# Tuning a minibinder against a Spo0A C-terminal domain protein

The target was a clostridial protein containing a sporulation initiation factor Spo0A C-terminal domain, and the sequence used may represent just one domain.

Target sequence: MEIRTIERLIRSLGIGATYRGYRYLCYGINLCLSDEEYLLSISKLLYPTIAKEYNTTLSSVERDIRTVVQVCWDKGNKSLLQDIALHPLQNKPTASEFLDIVVAYIQHTSDINSTI

Starting minibinder, 89 residues: VSEEEEEERARVRYAIFRLRRYAKRAKRHPSPNRARKVSRMINYLYKYMEAAGVPGAEEIAERLQRLLRRGNWVEPIERILRGIEEELR

Computed backbone of the complex, before any changes:
């Protein structure tokens, strides 16, 4: 359920599944939802954990995530990203800022839907 | 409540959620940057409260900013945020 919600949102932001960074991003968001420390320590915790899961390097994960954030900003649904951020985005967000925006939004919508 | 009014209220509730989230983070990991982020989020909450017609929005925002400058502000801020949510129901 939660991974489908993550994937749906990422696709809605204009990030296609053919980008290598797509799966790193979706897996990383799921980690951040389970433990906020991943979000607060992306270089020391999040990226190494993703790199281990996908048998790749930290630098490859960092580059590929930066690429899909750039894709969202340049070619994707910047309007949707702006809407869920709730504050003006004058410049392309950092990977940390992008993750924080997306994680917060998913957490909020999950809380709304947590009624029985 | 009109469809437009519900949307304005929903934006206030989401802004409260975001503020709550950043306030908790700033308590656990205090820093000047995180305190500034919470202060900015209060300003955005103010704007959404005004758009939604929340009575006393400016006074509420000023009180939140004053509490942020004191130590031990998390529980008092949370109390105010719950009060806003009650009013929106």
């Amino acid at each position: 359920m939660e991974i489908r919600t993550i994937e749906r949102l990422i696709r809605s932001l204009g990030i296609g599944a053919t980008y290598r960074g797509y799966r790193y991003l979706c897996y990383g968001i799921n980690l951040c939802l389970s433990d906020e420390e991943y979000l607060l320590s992306i270089s020391k915790l999040l990226y190494p954990t993703i790199a281990k899961e996908y048998n790749t390097t930290l630098s490859s994960v960092e580059r590929d995530i930066r690429t899909v954030v750039q894709v969202c900003w340049d070619k994707g649904n910047k309007s949707l990203l702006q809407d869920i951020a709730l504050h003006p985005l004058q410049n392309k967000p950092t990977a940390s800022e992008f993750l924080d925006i997306v994680v917060a939004y998913i957490q909020h919508t999950s809380d709304i839907n947590s009624t029985i | 409540v009109s469809e437009e009014e519900e949307e304005e209220r929903a934006r206030v509730r989401y802004a409260i959620f975001r503020l709550r989230r950043y306030a908790k983070r700033a308590k656990r990991h205090p820093s000047p940057n995180r305190a500034r982020k919470v202060s900015r989020m209060i300003n955005y909450l103010y704007k959404y409260m005004e758009a939604a017609g929340v009575p006393g929005a400016e006074e509420i925002a000023e009180r939140l900013q004053r509490l942020l400058r004191r130590g031990n502000w998390v529980e008092p801020i949370e109390r105010i945020l719950r009060g806003i949510e009650e009013e929106l129901r």

The largely helical target site had an acidic side, where Glu36 and Asp100 lay near Leu40, and a more hydrophobic side, formed by Ile84, Ala104, Tyr105, His108 and the loop carrying Leu86 and His87. The binder met it with helices 1 and 2.

Every statement about binding here rests on a computed assessment of a predicted structure, not on a measurement. Each trial mutated the working design, meaning the best one so far.

## Trial 1: p.Arg18Leu and p.Tyr44His

Binder Arg18, in helix 1, hydrogen-bonded to the target backbone at Ile84 and Ala85 and touched Ala104; binder Tyr44, in helix 2, lay against target His87 and Pro88. Together the mutations were predicted to improve binding, and both entered the working design. The leucine rested on target Leu86, and the histidine kept the His87 contact. Hydrophobic packing may have suited this spot better than a charged group, though neither mutation was tested alone.

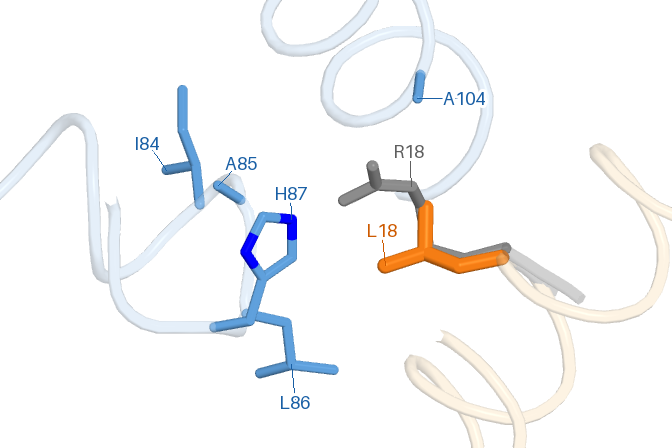
Binder p.Arg18Leu, old side chain gray and new orange, with target Ile84, Ala85, Leu86, His87 and Ala104 in blue. Dashes in these pictures mark polar contacts in a single prediction; the text goes by what most predictions agree on, which may be fewer bonds.

## Trial 2: p.Arg21Lys and p.His29Trp

Binder Arg21 formed a salt bridge with target Asp100, hydrogen-bonded to Gln107 and touched Ala104; His29, in a binder loop, contacted target Leu40. Predicted binding was essentially unchanged, and neither mutation was kept. The lysine switched its salt bridge to target Glu36, and the tryptophan covered Glu36 and Leu40. Binder Lys37 picked up Asp100 while binder Arg28 released Glu36, so the exchanges may have balanced out.

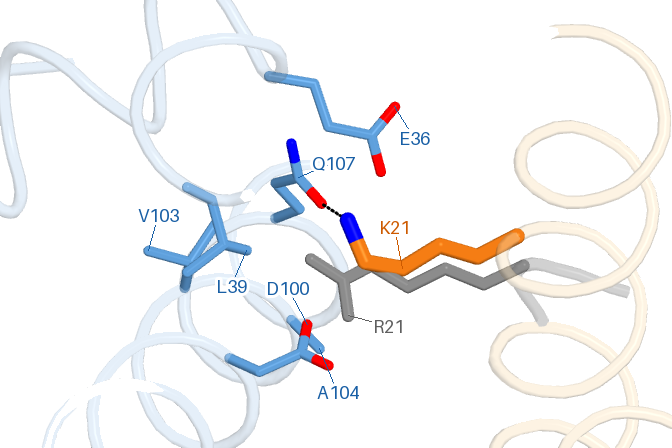
Binder p.Arg21Lys with target Glu36, Asp100, Ala104 and Gln107.

## Trial 3: p.Phe17Ser and p.Lys37Ser

Binder Phe17, in helix 1, sat against target Ala104, Gln107 and His108, whereas binder Lys37, in helix 2, grazed target His87. The pair was predicted to impair binding severely and was dropped. Ser17 held no lasting contact, Ser37 only brushed target Glu97, and binder Arg21 and Tyr22 lost hydrogen bonds. Removing the aromatic ring was a plausible cause, though not isolated here.

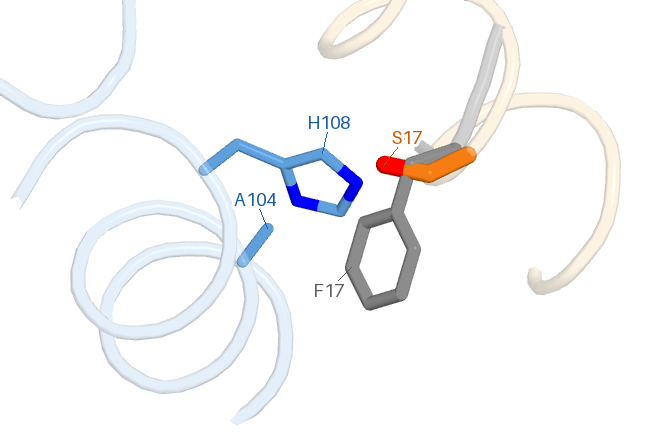
Binder p.Phe17Ser with target Ala104 and His108, the old binder overlaid on the new pose.

## Trial 4: p.Arg25Gly and p.Arg34Asp

Binder Arg25, in helix 1, made salt bridges with target Glu36 and Asp100 and leaned on Leu40, which binder Arg34 skimmed from helix 2. These mutations were predicted to impair binding greatly and were discarded. No reliable bound arrangement emerged. Glycine may have loosened the helix, and the shift toward negative charge probably suited the acidic patch poorly.

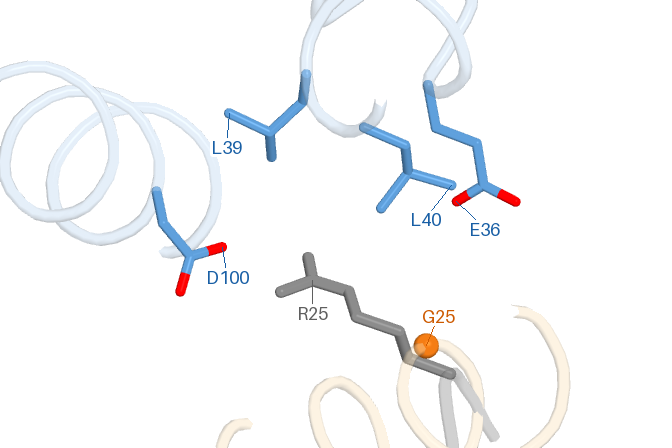
Binder p.Arg25Gly with target Glu36, Leu40 and Asp100.

## Trial 5: p.Arg25Leu

Binder Arg25, the partner of target Glu36 and Asp100, was now replaced alone. Leucine was predicted to impair binding, so arginine stayed. The new side chain scarcely reached Glu36, suggesting that hydrophobic bulk could not replace the charge pairing.

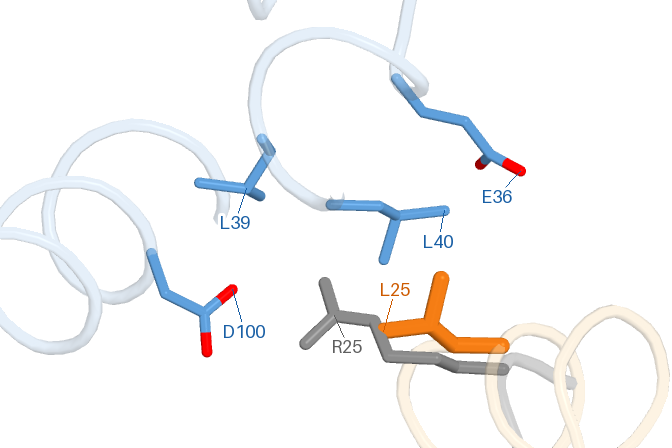
Binder p.Arg25Leu with target Glu36, Leu40 and Asp100.

## Trial 6: p.Arg21Gly and p.Tyr48Phe

Binder Arg21 engaged target Asp100, Ala104 and Gln107; binder Tyr48, in helix 2, touched target Leu86 and hydrogen-bonded to its backbone. A large predicted impairment of binding ruled the pair out. Glycine made no stable contact, and phenylalanine, lacking the hydroxyl, kept only the packing. Either loss could have contributed.

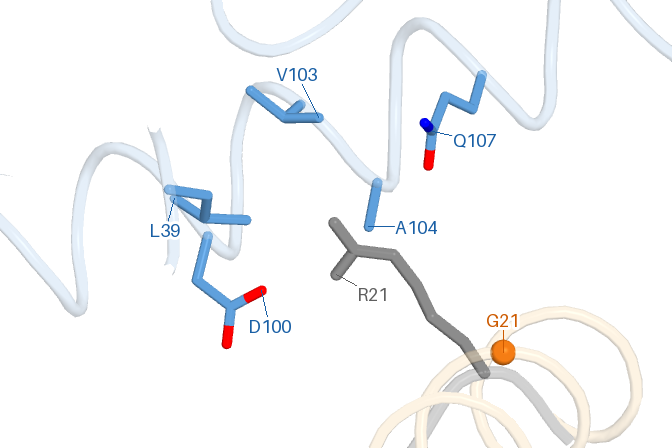
Binder p.Arg21Gly with target Asp100, Ala104 and Gln107.

## Trial 7: p.Tyr14Phe and p.Arg25Lys

Binder Tyr14, in helix 1, nestled among target Ile84, Leu86, Tyr105 and His108 and hydrogen-bonded to the Ile84 backbone; binder Arg25 spanned the acidic patch. The combination was predicted to impair binding sharply and was rejected. The binder could not be placed with confidence. The tyrosine hydroxyl, arginine's broad guanidinium group, or both may have mattered.

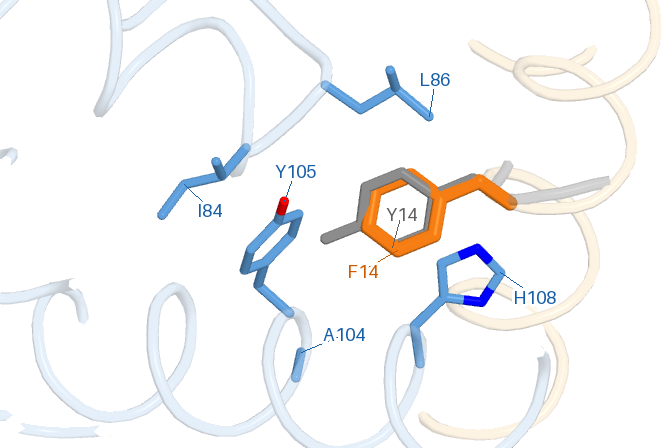
Binder p.Tyr14Phe, overlaid on the earlier design's pose, with target Ile84, Leu86, Tyr105 and His108.

## Trial 8: p.Phe17Thr

The ring of binder Phe17 covered target Ala104, Gln107 and His108. Threonine was predicted to impair binding severely and was not kept. It hydrogen-bonded to His108, but binder Tyr14 lost target Tyr105, and binder Arg21 swung from target Asp100 to Glu36. A small polar residue apparently could not seat the helix as the ring had.

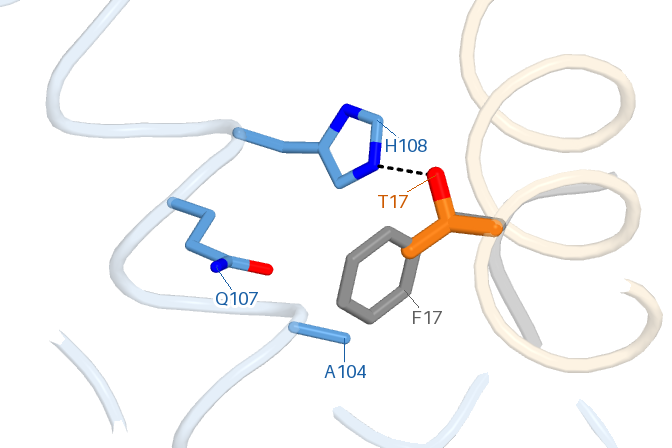
Binder p.Phe17Thr with target Ala104, Gln107 and His108, the old binder overlaid on the new pose.

## Trial 9: p.Tyr14Val and p.Arg25Met

Binder Tyr14 occupied the surface around target Ile84, and binder Arg25 paired with target Glu36 and Asp100. Predicted binding was greatly impaired, and the working design stood. There was no trustworthy pose to inspect, but stripping a ring from one side of the interface and a charge from the other may have undermined both.

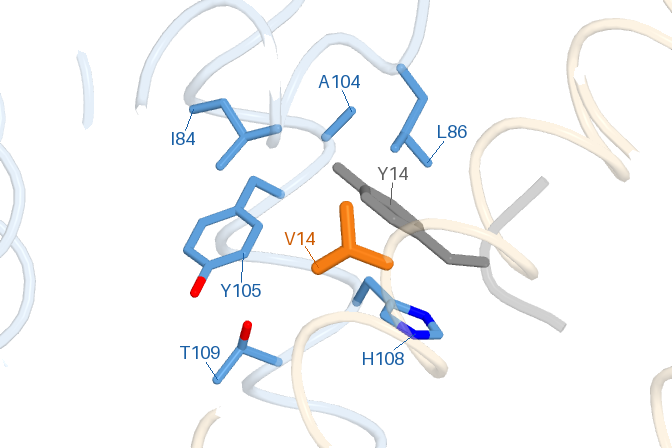
Binder p.Tyr14Val with target Ile84, Leu86, Tyr105 and His108.

## Trial 10: p.Ala15Lys

Binder Ala15, in helix 1, made only glancing contact with target Leu86. Lysine was predicted to impair binding strongly and was discarded. The complex could not be modelled reliably; a long, charged side chain may have been hard to accommodate beside the leucine.

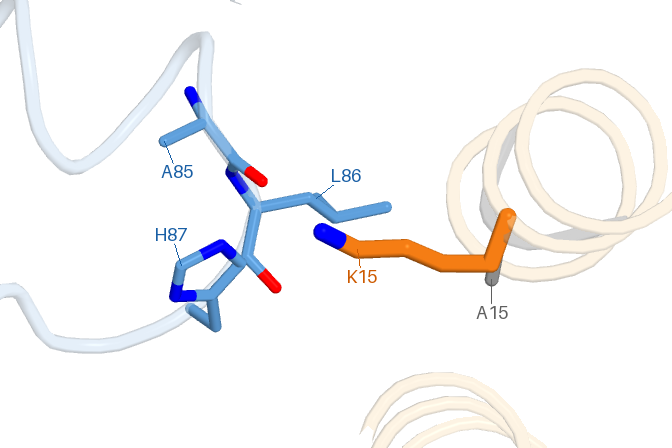
Binder p.Ala15Lys, overlaid on the earlier design's pose, with target Ala85, Leu86 and His87.

## Trial 11: p.Phe17Leu

Binder Phe17 lay along the target helix bearing Ala104, Gln107 and His108. The mutation was predicted to impair binding severely, so phenylalanine remained. Leucine still touched Ala104 and His108, but binder Arg21 lost its salt bridge to target Asp100, as did binder Arg25 to target Glu36. Ring size and shape seemed to matter beyond hydrophobicity.

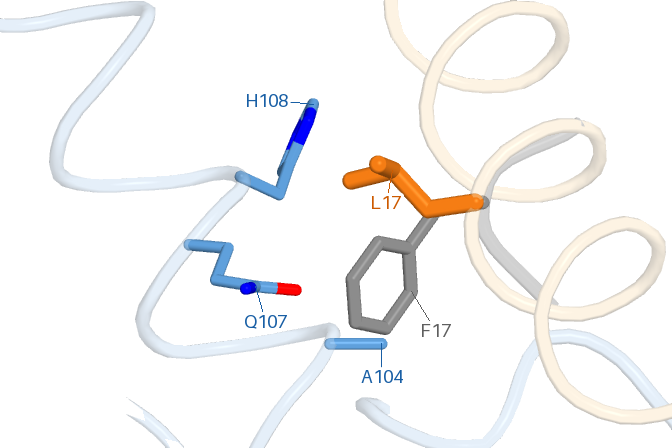
Binder p.Phe17Leu with target Ala104, Gln107 and His108, the old binder overlaid on the new pose.

## Trial 12: p.Arg25His and p.His44Tyr

Binder Arg25 bridged target Glu36 and Asp100, and binder His44 touched target His87. The pair was predicted to impair binding and was set aside. His25 hydrogen-bonded to target Glu36 and touched Leu40, while Tyr44 regained target Pro88. Binder Arg21, Lys24 and Arg28 formed new salt bridges, which apparently did not compensate for those lost.

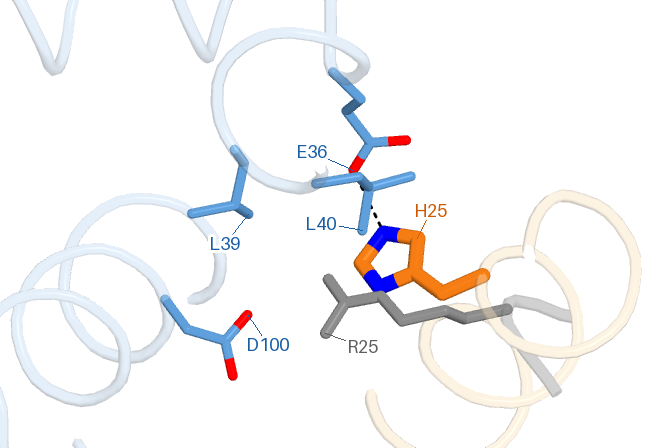
Binder p.Arg25His with target Glu36, Leu40 and Asp100.

## Trial 13: p.Arg25Thr

Binder Arg25 reached target Glu36, Asp100 and Leu40. With threonine, predicted binding was impaired, and the mutation was dropped. The short side chain merely brushed Leu40. Binder Lys37 paired with Asp100, but seemingly could not stand in for arginine.

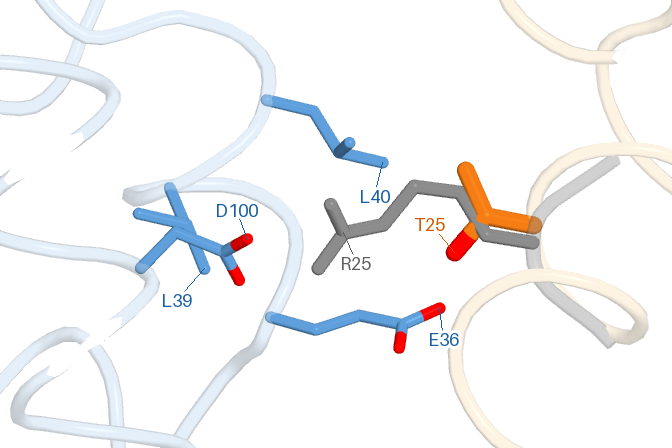
Binder p.Arg25Thr with target Glu36, Leu40 and Asp100.

## Trial 14: p.Ala15Phe and p.His44Gln

Binder Ala15 grazed target Leu86, and binder His44 rested on target His87. These mutations were predicted to impair binding, and neither was retained. Binder Phe15 and Arg11 now contacted Leu86, but binder Tyr48 lost its packing there, Gln44 found no steady partner, and Tyr22 lost its hydrogen bond to target Asp100. Crowding around Leu86 or losing His87 could explain the result.

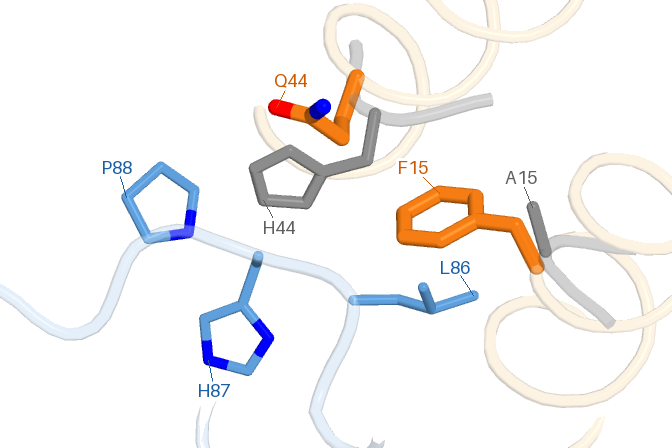
Binder p.His44Gln and p.Ala15Phe with target Leu86, His87 and Pro88.

## Trial 15: p.Tyr48His

Binder Tyr48 lay against target Leu86 and hydrogen-bonded to its backbone. Histidine was predicted to improve binding and joined the working design. It preserved both interactions, and binder Arg11 also settled against Leu86. The smaller ring may have allowed a snugger fit to the loop.

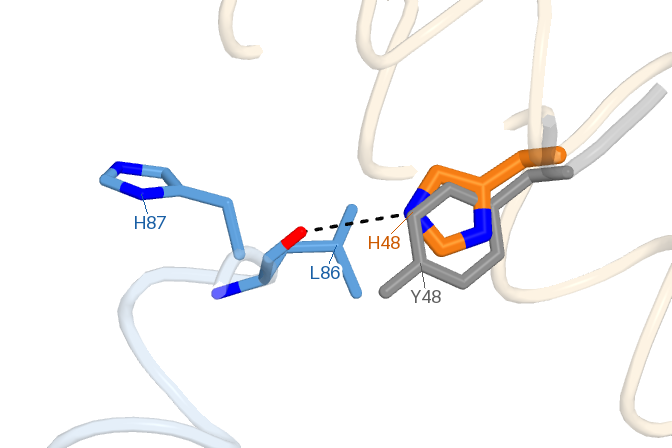
Binder p.Tyr48His with target Leu86 and His87.

## Trial 16: p.Arg11Lys

Binder Arg11, in helix 1, touched target Leu86. Lysine left predicted binding about the same and was not adopted. It made the same contact, probably because both side chains offer an aliphatic stem.

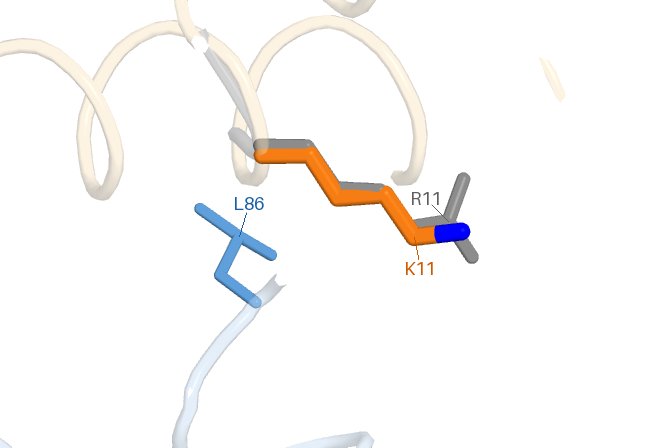
Binder p.Arg11Lys with target Leu86.

## Trial 17: p.Glu86Arg

Binder Glu86, in helix 4, had no persistent contact with the target. The charge reversal was predicted to be roughly neutral for binding, and glutamate stayed. Arginine found no partner either, consistent with a position outside the interface.

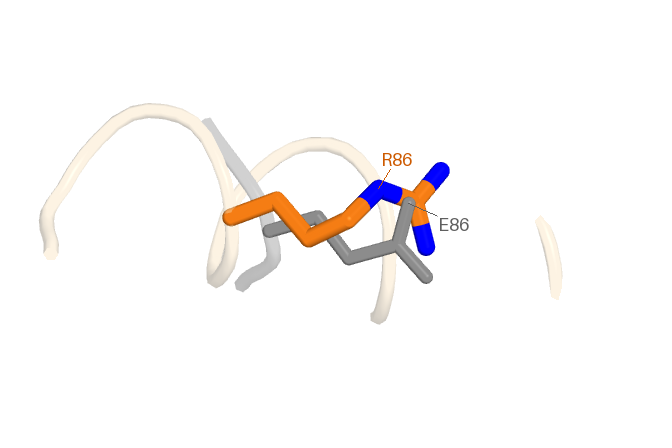
Binder p.Glu86Arg, with no target residue near enough to draw.

## Trial 18: p.Arg21Asn and p.His44Ser

Binder Arg21 contacted target Asp100, Ala104 and Gln107, and binder His44 met target His87. The pair was predicted to impair binding greatly and was rejected. Asparagine kept only the Gln107 hydrogen bond, serine bonded to the target Leu86 backbone, and binder Tyr22 and Arg11 lost their contacts. New or retained hydrogen bonds apparently could not offset the lost charge and packing.

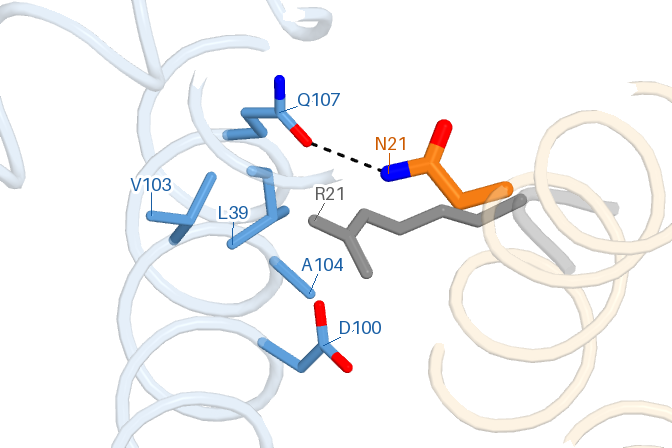
Binder p.Arg21Asn with target Asp100, Ala104 and Gln107.

## The resulting design

The best design carried p.Arg18Leu and p.Tyr44His from trial 1 and p.Tyr48His from trial 15. It was predicted to bind far better than the start, with a confidently modelled interface.

Final sequence: VSEEEEEERARVRYAIFLLRRYAKRAKRHPSPNRARKVSRMINHLYKHMEAAGVPGAEEIAERLQRLLRRGNWVEPIERILRGIEEELR

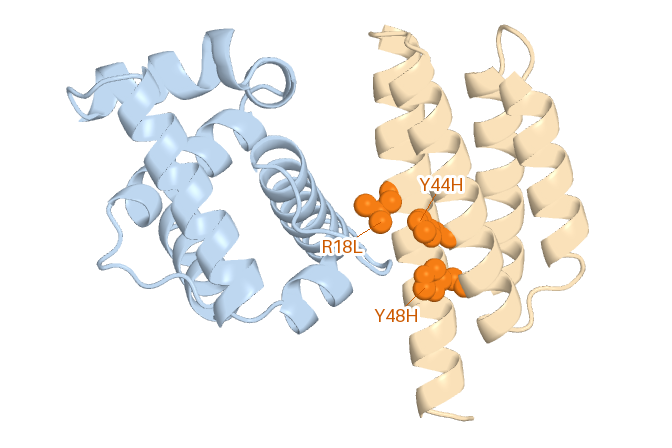
The final complex, target pale blue and binder pale orange, with side chains that differ from the start as orange spheres.

## What this target wants

At the target's acidic Glu36 and Asp100, the predictions favored long, positive binder side chains: Arg25 and Arg21, supported by Tyr22 and Arg28. Lysine was tolerated at position 21 in a paired mutation. Against target His108 they favored aromatic rings: binder Phe17, which even leucine could not replace, and probably Tyr14, although that was only ever changed alongside Arg25.

Around target Leu86 and His87, the predictions favored moderate size: binder Leu18 and His44, which arrived together, and His48 with its backbone hydrogen bond. They argued against shrinking binder Phe17, removing the charge at positions 21 or 25, and replacing Ala15 with lysine or perhaps other bulky residues.